A leucine partway along a helix lay at the centre of the site, surrounded by side chains from the starting design. It belonged to a HAD family hydrolase from Verrucomicrobiae, and the design facing it was a 65-residue minibinder. All structures and binding effects described here were computed by a prediction model, and none was measured at the bench.

Target sequence: MKAIFLDFDGVIRIPAPSFSGRPEAEFCSERKTRVSRLAEESGAQIVISSDWRRKYDRDQIERILAPQIPSNLLHLDWRTPLIGVDPGSTKEESLIPRGAEILCWLASHPELLGFVILDDMLSRFFPLMGTNLVSCQLAEGFTEDRYLAARNILQQAS

Starting binder: SEWIRYRLSPAVELLYSPEERIVIFNVRDPSRYRDNYIALAEYRYGAPAEILSETDDRLTLRLLN

Modelled complex:
Amino acid sequence: MKAIFLDFDGVIRIPAPSFSGRPEAEFCSERKTRVSRLAEESGAQIVISSDWRRKYDRDQIERILAPQIPSNLLHLDWRTPLIGVDPGSTKEESLIPRGAEILCWLASHPELLGFVILDDMLSRFFPLMGTNLVSCQLAEGFTEDRYLAARNILQQAS
Amino acid sequence: SEWIRYRLSPAVELLYSPEERIVIFNVRDPSRYRDNYIALAEYRYGAPAEILSETDDRLTLRLLN
Repeated sequence: MKAIFLDFDGVIRIPAPSFSGRPEAEFCSERKTRVSRLAEESGAQIVISSDWRRKYDRDQIERILAPQIPSNLLHLDWRTPLIGVDPGSTKEESLIPRGAEILCWLASHPELLGFVILDDMLSRFFPLMGTNLVSCQLAEGFTEDRYLAARNILQQAS
Repeated sequence: SEWIRYRLSPAVELLYSPEERIVIFNVRDPSRYRDNYIALAEYRYGAPAEILSETDDRLTLRLLN
């Protein structure tokens, strides 16, 4: 079994036009569908790495992902661990990169055959995970070319 | 000599001694992601790290600073 570590903002939640005339971030059906396609084709399950996992429980996350990402694609252990991420965290805790949360999730799942990270954060926040990272851009999110890159990463995993 | 303990998750515990400049990861089979644990220590503490010892459930690093 393989895993997709899924961020929201800058991946499946991107700017869209609004009545105010300023772009506002919205969840994008096309990008969500693209994630679902990747998961189904690759035999992968989705693990939430987004800061949204702190505020919302599993049922709420499933509703956010629906209908394009059905709940059966979400891993039973559906989110990476919550490590030192409060704004009031100590200096040492605030130096824990998102890649560390992913690494701890990986340590709990030795059965995993491969993984990909879909995130718009800089590669330095994923130490030595750059070959598993598909870097998205805030305004573009999870585009078709990024889907192809993610598919290649998951296909090369044994 | 004071040790700072961080239970990062149920699977991974980090111990840090600023005086000894030692970082310990308590985790099963650290060899699987050995380089990632080293990189995490280097990222967190801003210094290169080398392996002092490794067992089936522990990786011990020294910070080179």

That leucine was L103, and every residue numbered above 65 is likewise the target's. The binder's helix set Y33, N36 and Y37 against it, then continued with A39 on P127 and L128, L40 on P97 and A100, and Y43 on P97. R44 lay against I96 and formed a salt bridge with E92. From the binder's strands, Y6 hydrogen-bonded to E92, while L8, S9 and V12 gathered around C104. Each step modified the best design so far, the parent sequence.

In step 1, Y33->W, Y37->H and Y43->N were predicted to weaken binding sharply. Y33 had covered L103 and L106, Y37 had shared L103, and Y43 had rested on P97. The variant could not be placed reliably, so its contacts were unknown. Putting more polar side chains opposite leucine and proline may have contributed.

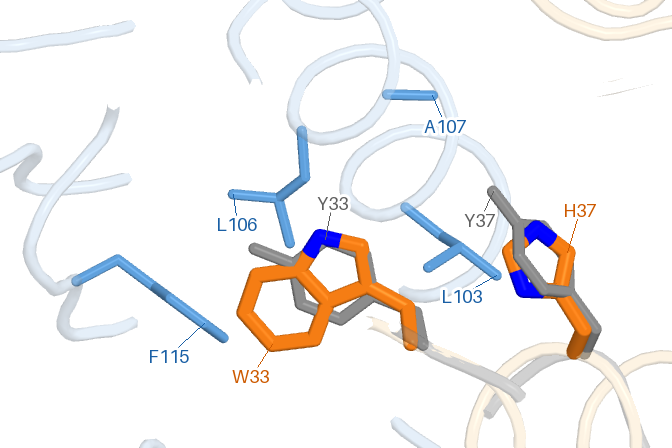
Y33->W and Y37->H near target L103, L106, A107 and F115, with old side chains gray, new ones orange and target residues blue. These views use one predicted model apiece and draw its polar contacts as dashes; the text counts only contacts that most of the models share.

Step 2 combined I4->N, V12->F and N36->T, and predicted affinity fell steeply. I4 had made no lasting contact, but V12 had touched C104, and N36 had joined L103 to the backbone of L128. No trustworthy complex emerged. Phenylalanine may have been too bulky, and threonine is short and poorly suited to helices.

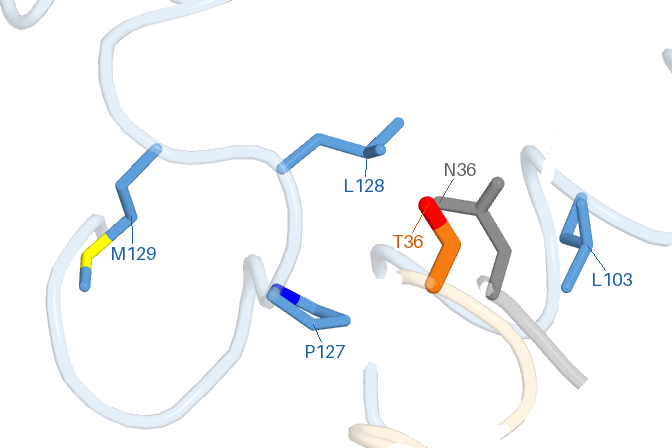
N36->T beside target L103, P127, L128 and M129.

The replacements Y16->T, V27->T and Y33->S in step 3 were predicted to diminish binding greatly. Of the original residues, only Y33 had been firmly engaged, on L103 and L106. Losing that hydrophobic cover was the likeliest cause, although the variant's placement was too uncertain to check.

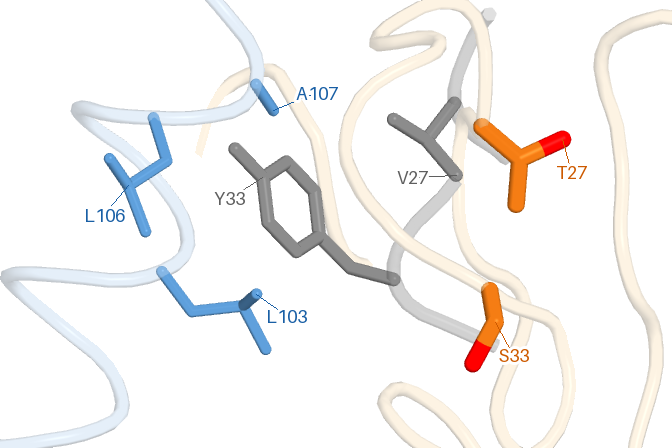
Y33->S and V27->T, overlaid on the parent's pose, with target L103, L106 and A107.

Step 4, with Y6->L, S9->F and Y33->W, was predicted to be very harmful. L6 lay against E92, E93 and I96 but could not supply the tyrosine's hydrogen bond. Where the small S9 had fitted against P81 and C104, F9 only grazed P81. W33 kept both leucines and reached F115, without rescuing the combination.

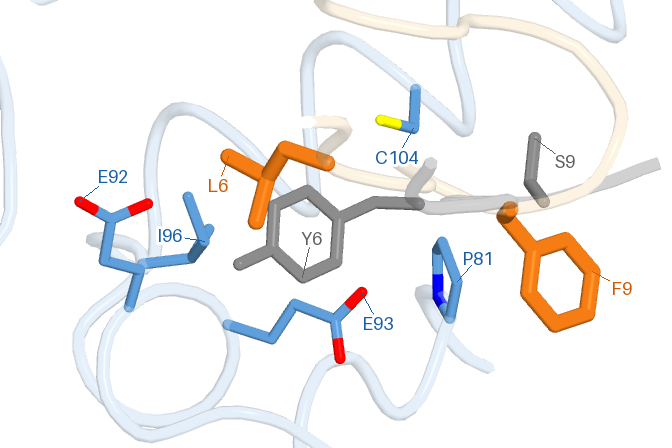
Y6->L and S9->F with target P81, E92, E93, I96 and C104.

With V27->M, R32->F and N36->W in step 5, predicted affinity dropped far below the parent's. W36 spread over L103, F115, L128 and M129, and its neighbours gained contacts too. However, F32 lost the arginine's hydrogen bonds to the P110 and L112 backbone, the bond from N36 disappeared, and S9 left C104. Those losses may have outweighed the extra packing.

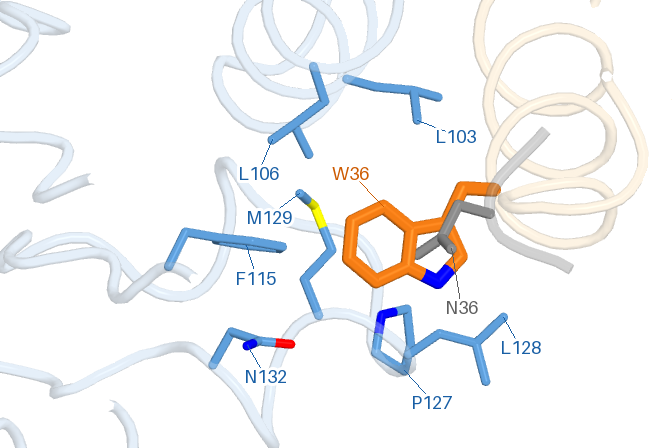
N36->W among target L103, F115, L128, M129 and N132.

In step 6, S9->A, L40->F and Y43->E were predicted to weaken binding. A9 retained P81 but not C104, F40 exchanged P97 for L103, and E43 still met P97. A11 also slipped from A107, and N36 lost its bond to L128, suggesting small disturbances across the interface.

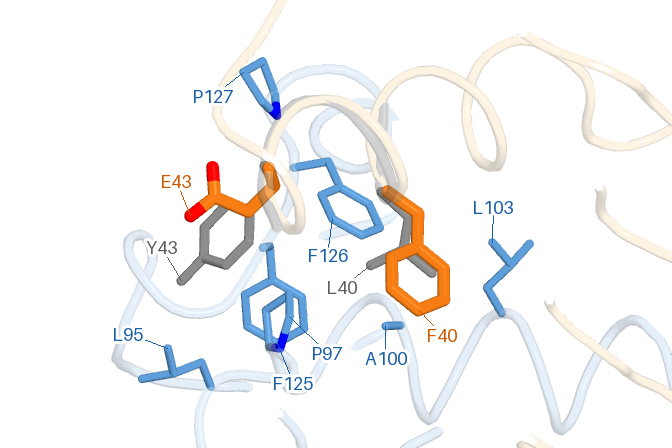
L40->F and Y43->E near target P97, A100, L103 and F126.

Step 7 introduced A11->Y, R32->Y and Y37->L, which were predicted to diminish binding severely. A11 had sat against A107 and S108, perhaps leaving no room for a ring, and tyrosine was unlikely to reproduce the backbone bonds made by R32. Without a dependable pose, neither explanation could be confirmed.

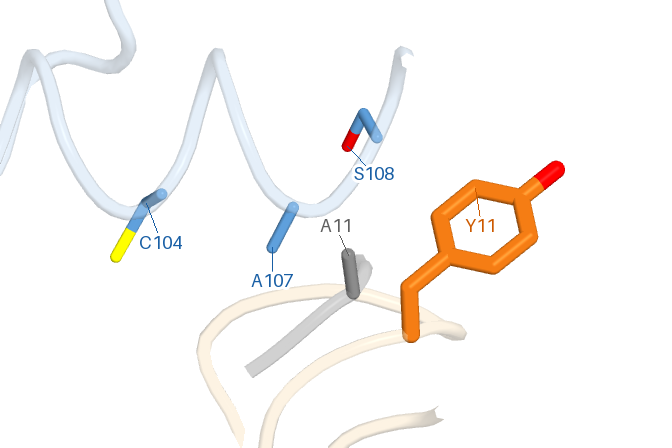
A11->Y, overlaid on the parent's pose, with target C104, A107 and S108.

Step 8 introduced Y33->L, Y37->F and A39->S, which were predicted to strengthen binding. L33 kept L103 and L106 and added A107, while F37 stayed on L103. S39 met F126 and hydrogen-bonded to the L128 backbone, a role N36 gave up. L40 gained L103 and F126, and R32 switched its backbone bonding from P110 and L112 to L106. The helix seemed to sit more snugly on the hydrophobic patch, though no single replacement could be credited. All three were carried forward in the new parent sequence.

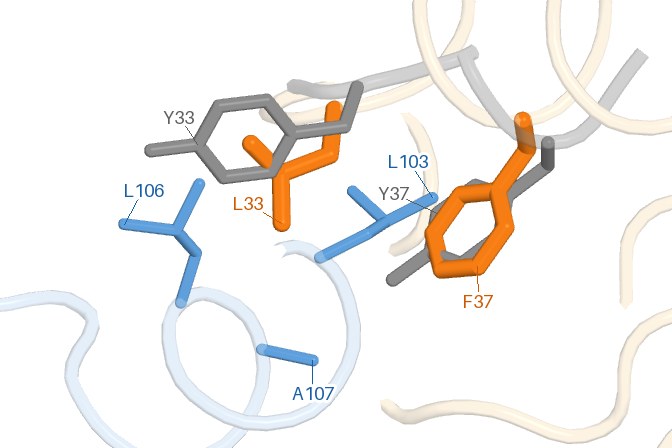
Y33->L and Y37->F against target L103, L106 and A107.

After L33->F, D35->E and Y43->A in step 9, predicted affinity fell sharply. In the parent, Y43 had lain across P97, F126 and P127 and bonded to the S123 backbone. Alanine retained only P97. F33 lost A107 and S39 lost its bond to L128, while position 35 remained marginal.

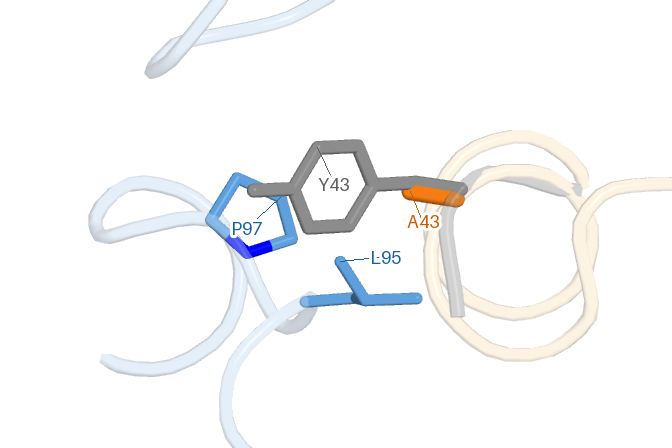
Y43->A with target L95 and P97, the parent binder overlaid on the variant's pose.

Y6->H, L33->I and Y43->I, in step 10, were predicted to be very harmful. H6 let go of E92 and E93, I33 lost L106, and I43 merely brushed P97. The backbone bonds from S39 and R44 also vanished. The shorter side chains at 6 and 43 probably lacked tyrosine's reach.

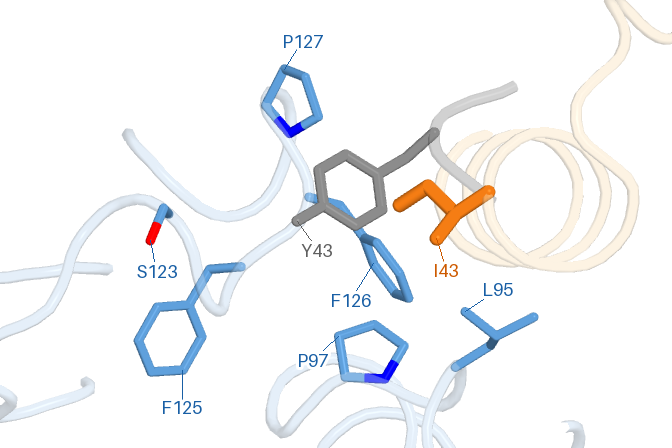
Y43->I near target P97, S123, F126 and P127.

Step 11 brought L33->R, F37->I and S39->E, and a large fall in predicted affinity. The binder found no well-defined position. Charges now stood where the parent had faced L103, L106 and F126, and burying them without partners would plausibly have been costly.

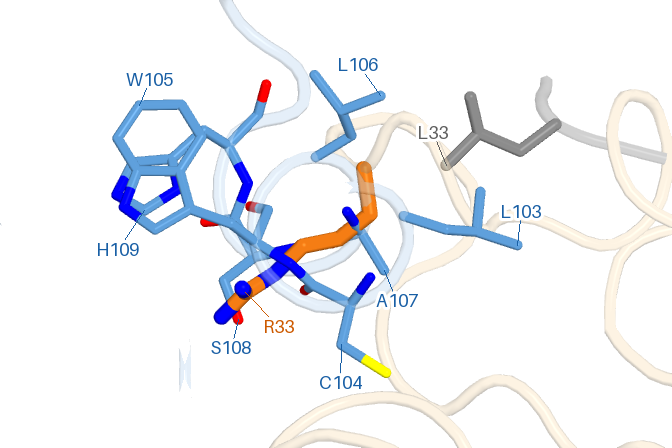
L33->R, overlaid on the parent's pose, with target L103, L106 and A107.

In step 12, R7->K, F37->Y and S39->P were predicted to weaken binding greatly. Again the complex was too uncertain to read. R7 had only skimmed D86, and Y37 had been accommodated in the starting design. Suspicion therefore fell on proline, which disrupts helices and here displaced the serine bonded to L128.

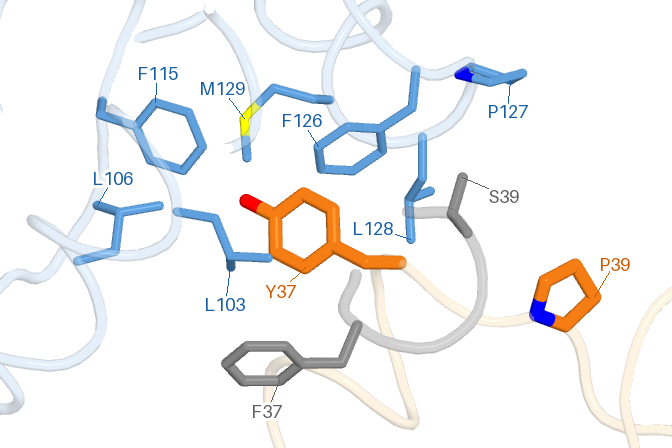
F37->Y and S39->P, overlaid on the parent's pose, with target L103, F126 and L128.

Step 13 made the replacements I4->V, R7->E and D35->S, and predicted affinity fell. All lay at the rim, where V4 now grazed E92, E7 lost the faint contact with D86, and S35 settled on L128. Farther away, Y43 lost its bond to S123, but the local contacts did not clearly explain the decline.

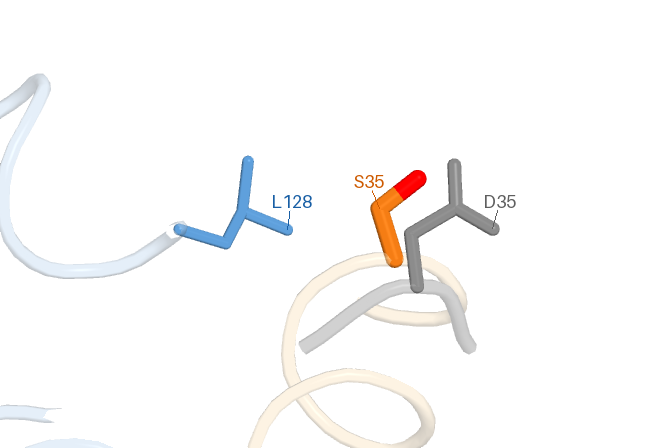
D35->S beside target L128.

L33->F, F37->Y and L40->F were predicted in step 14 to diminish binding markedly. Y37 stayed on L103, but F33 gave up A107 and F40 gave up L103. Y43 and R44 lost their backbone bonds as well. The larger rings may have kept the helix from seating closely.

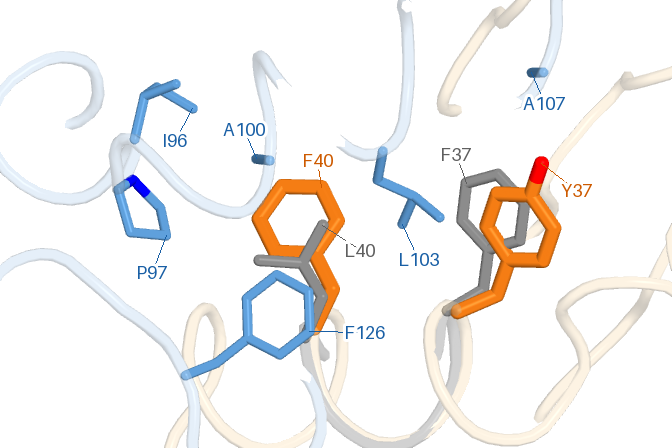
L40->F and F37->Y with target P97, A100, L103 and F126.

For step 15, V12->G, V27->L and L40->P were predicted to be severely harmful. Glycine removed the side chain that had met C104, and proline replaced a leucine spanning P97, A100, L103 and F126. No reliable arrangement was found, possibly because both the strand and the helix were destabilised.

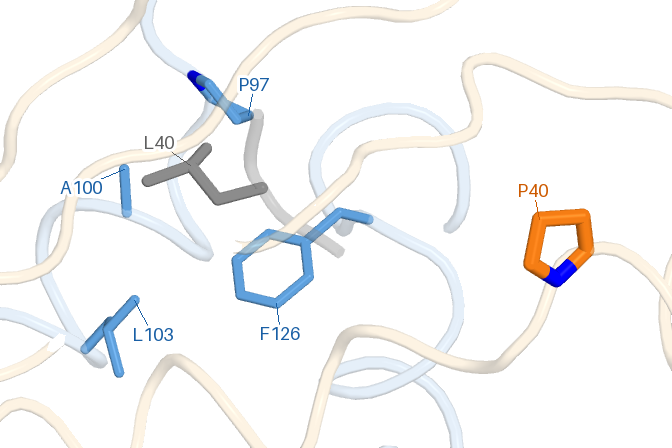
L40->P, overlaid on the parent's pose, with target P97, A100, L103 and F126.

In step 16, I4->R, N36->Y and R44->L were predicted to boost binding. Y36 kept the asparagine's contacts with L103, F126 and L128, extended to F115 and M129, and hydrogen-bonded to N132. L44 stayed on I96 but surrendered the salt bridge and backbone bond to E92, which R4 scarcely reached. Y36 seemed the likeliest contributor, although it was never tested alone. Tryptophan had covered similar ground in step 5, but without the N132 bond and alongside the loss of R32. These replacements were all kept.

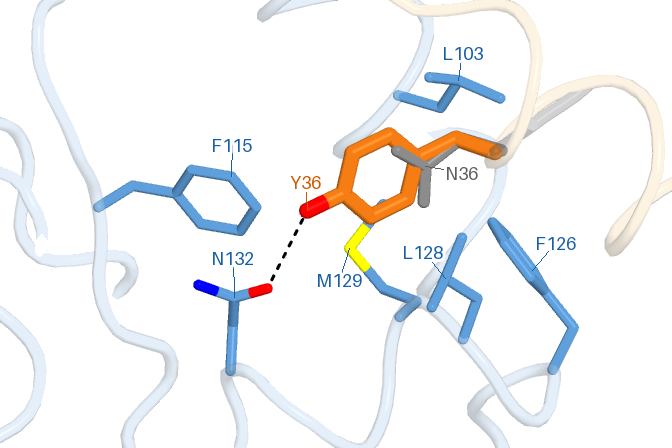
N36->Y among target L103, F115, F126, L128, M129 and N132.

The best design overall came from step 16. It carried I4->R, Y33->L, N36->Y, Y37->F, A39->S and R44->L, and was predicted to bind far more strongly than the starting design.

Final binder: SEWRRYRLSPAVELLYSPEERIVIFNVRDPSRLRDYFISLAEYLYGAPAEILSETDDRLTLRLLN

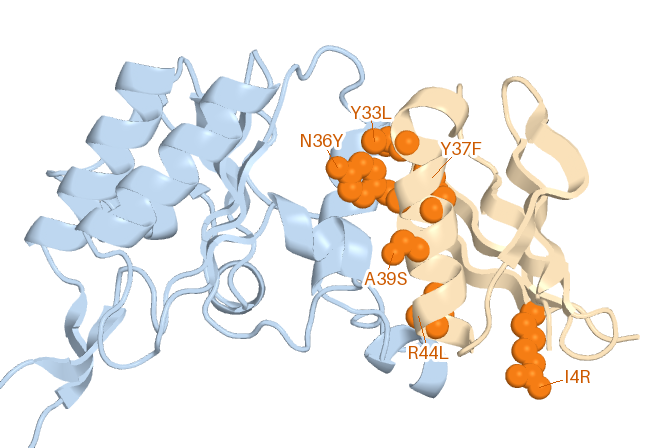
The final complex, with the target pale blue, the binder pale orange and side chains that differ from the start as orange spheres.

For this target, the predictions favored a helix that enclosed L103 in well-fitted hydrophobic side chains: leucines at binder positions 33 and 40, phenylalanine at 37, and a tyrosine at 36 long enough to reach F115, M129 and N132. Around that core, they favored hydrogen bonds to the target's backbone, from R32 to L106, from a small S39 to L128, and from Y43 to S123, with that ring also covering P97, F126 and P127. On the strands, the preferred designs retained Y6 beside E92 and L8, S9 and V12 around C104. Leucine on I96 sufficed at position 44, at least alongside Y36.

Because replacements always came in groups, the warnings were less specific. The predictions disfavored combinations that put proline in the helix, charge against the hydrophobic patch, or rings in place of the small residues at 9, 11 and 12 or the leucines at 33 and 40. They also went against every variant that gave up Y6, R32 or Y43.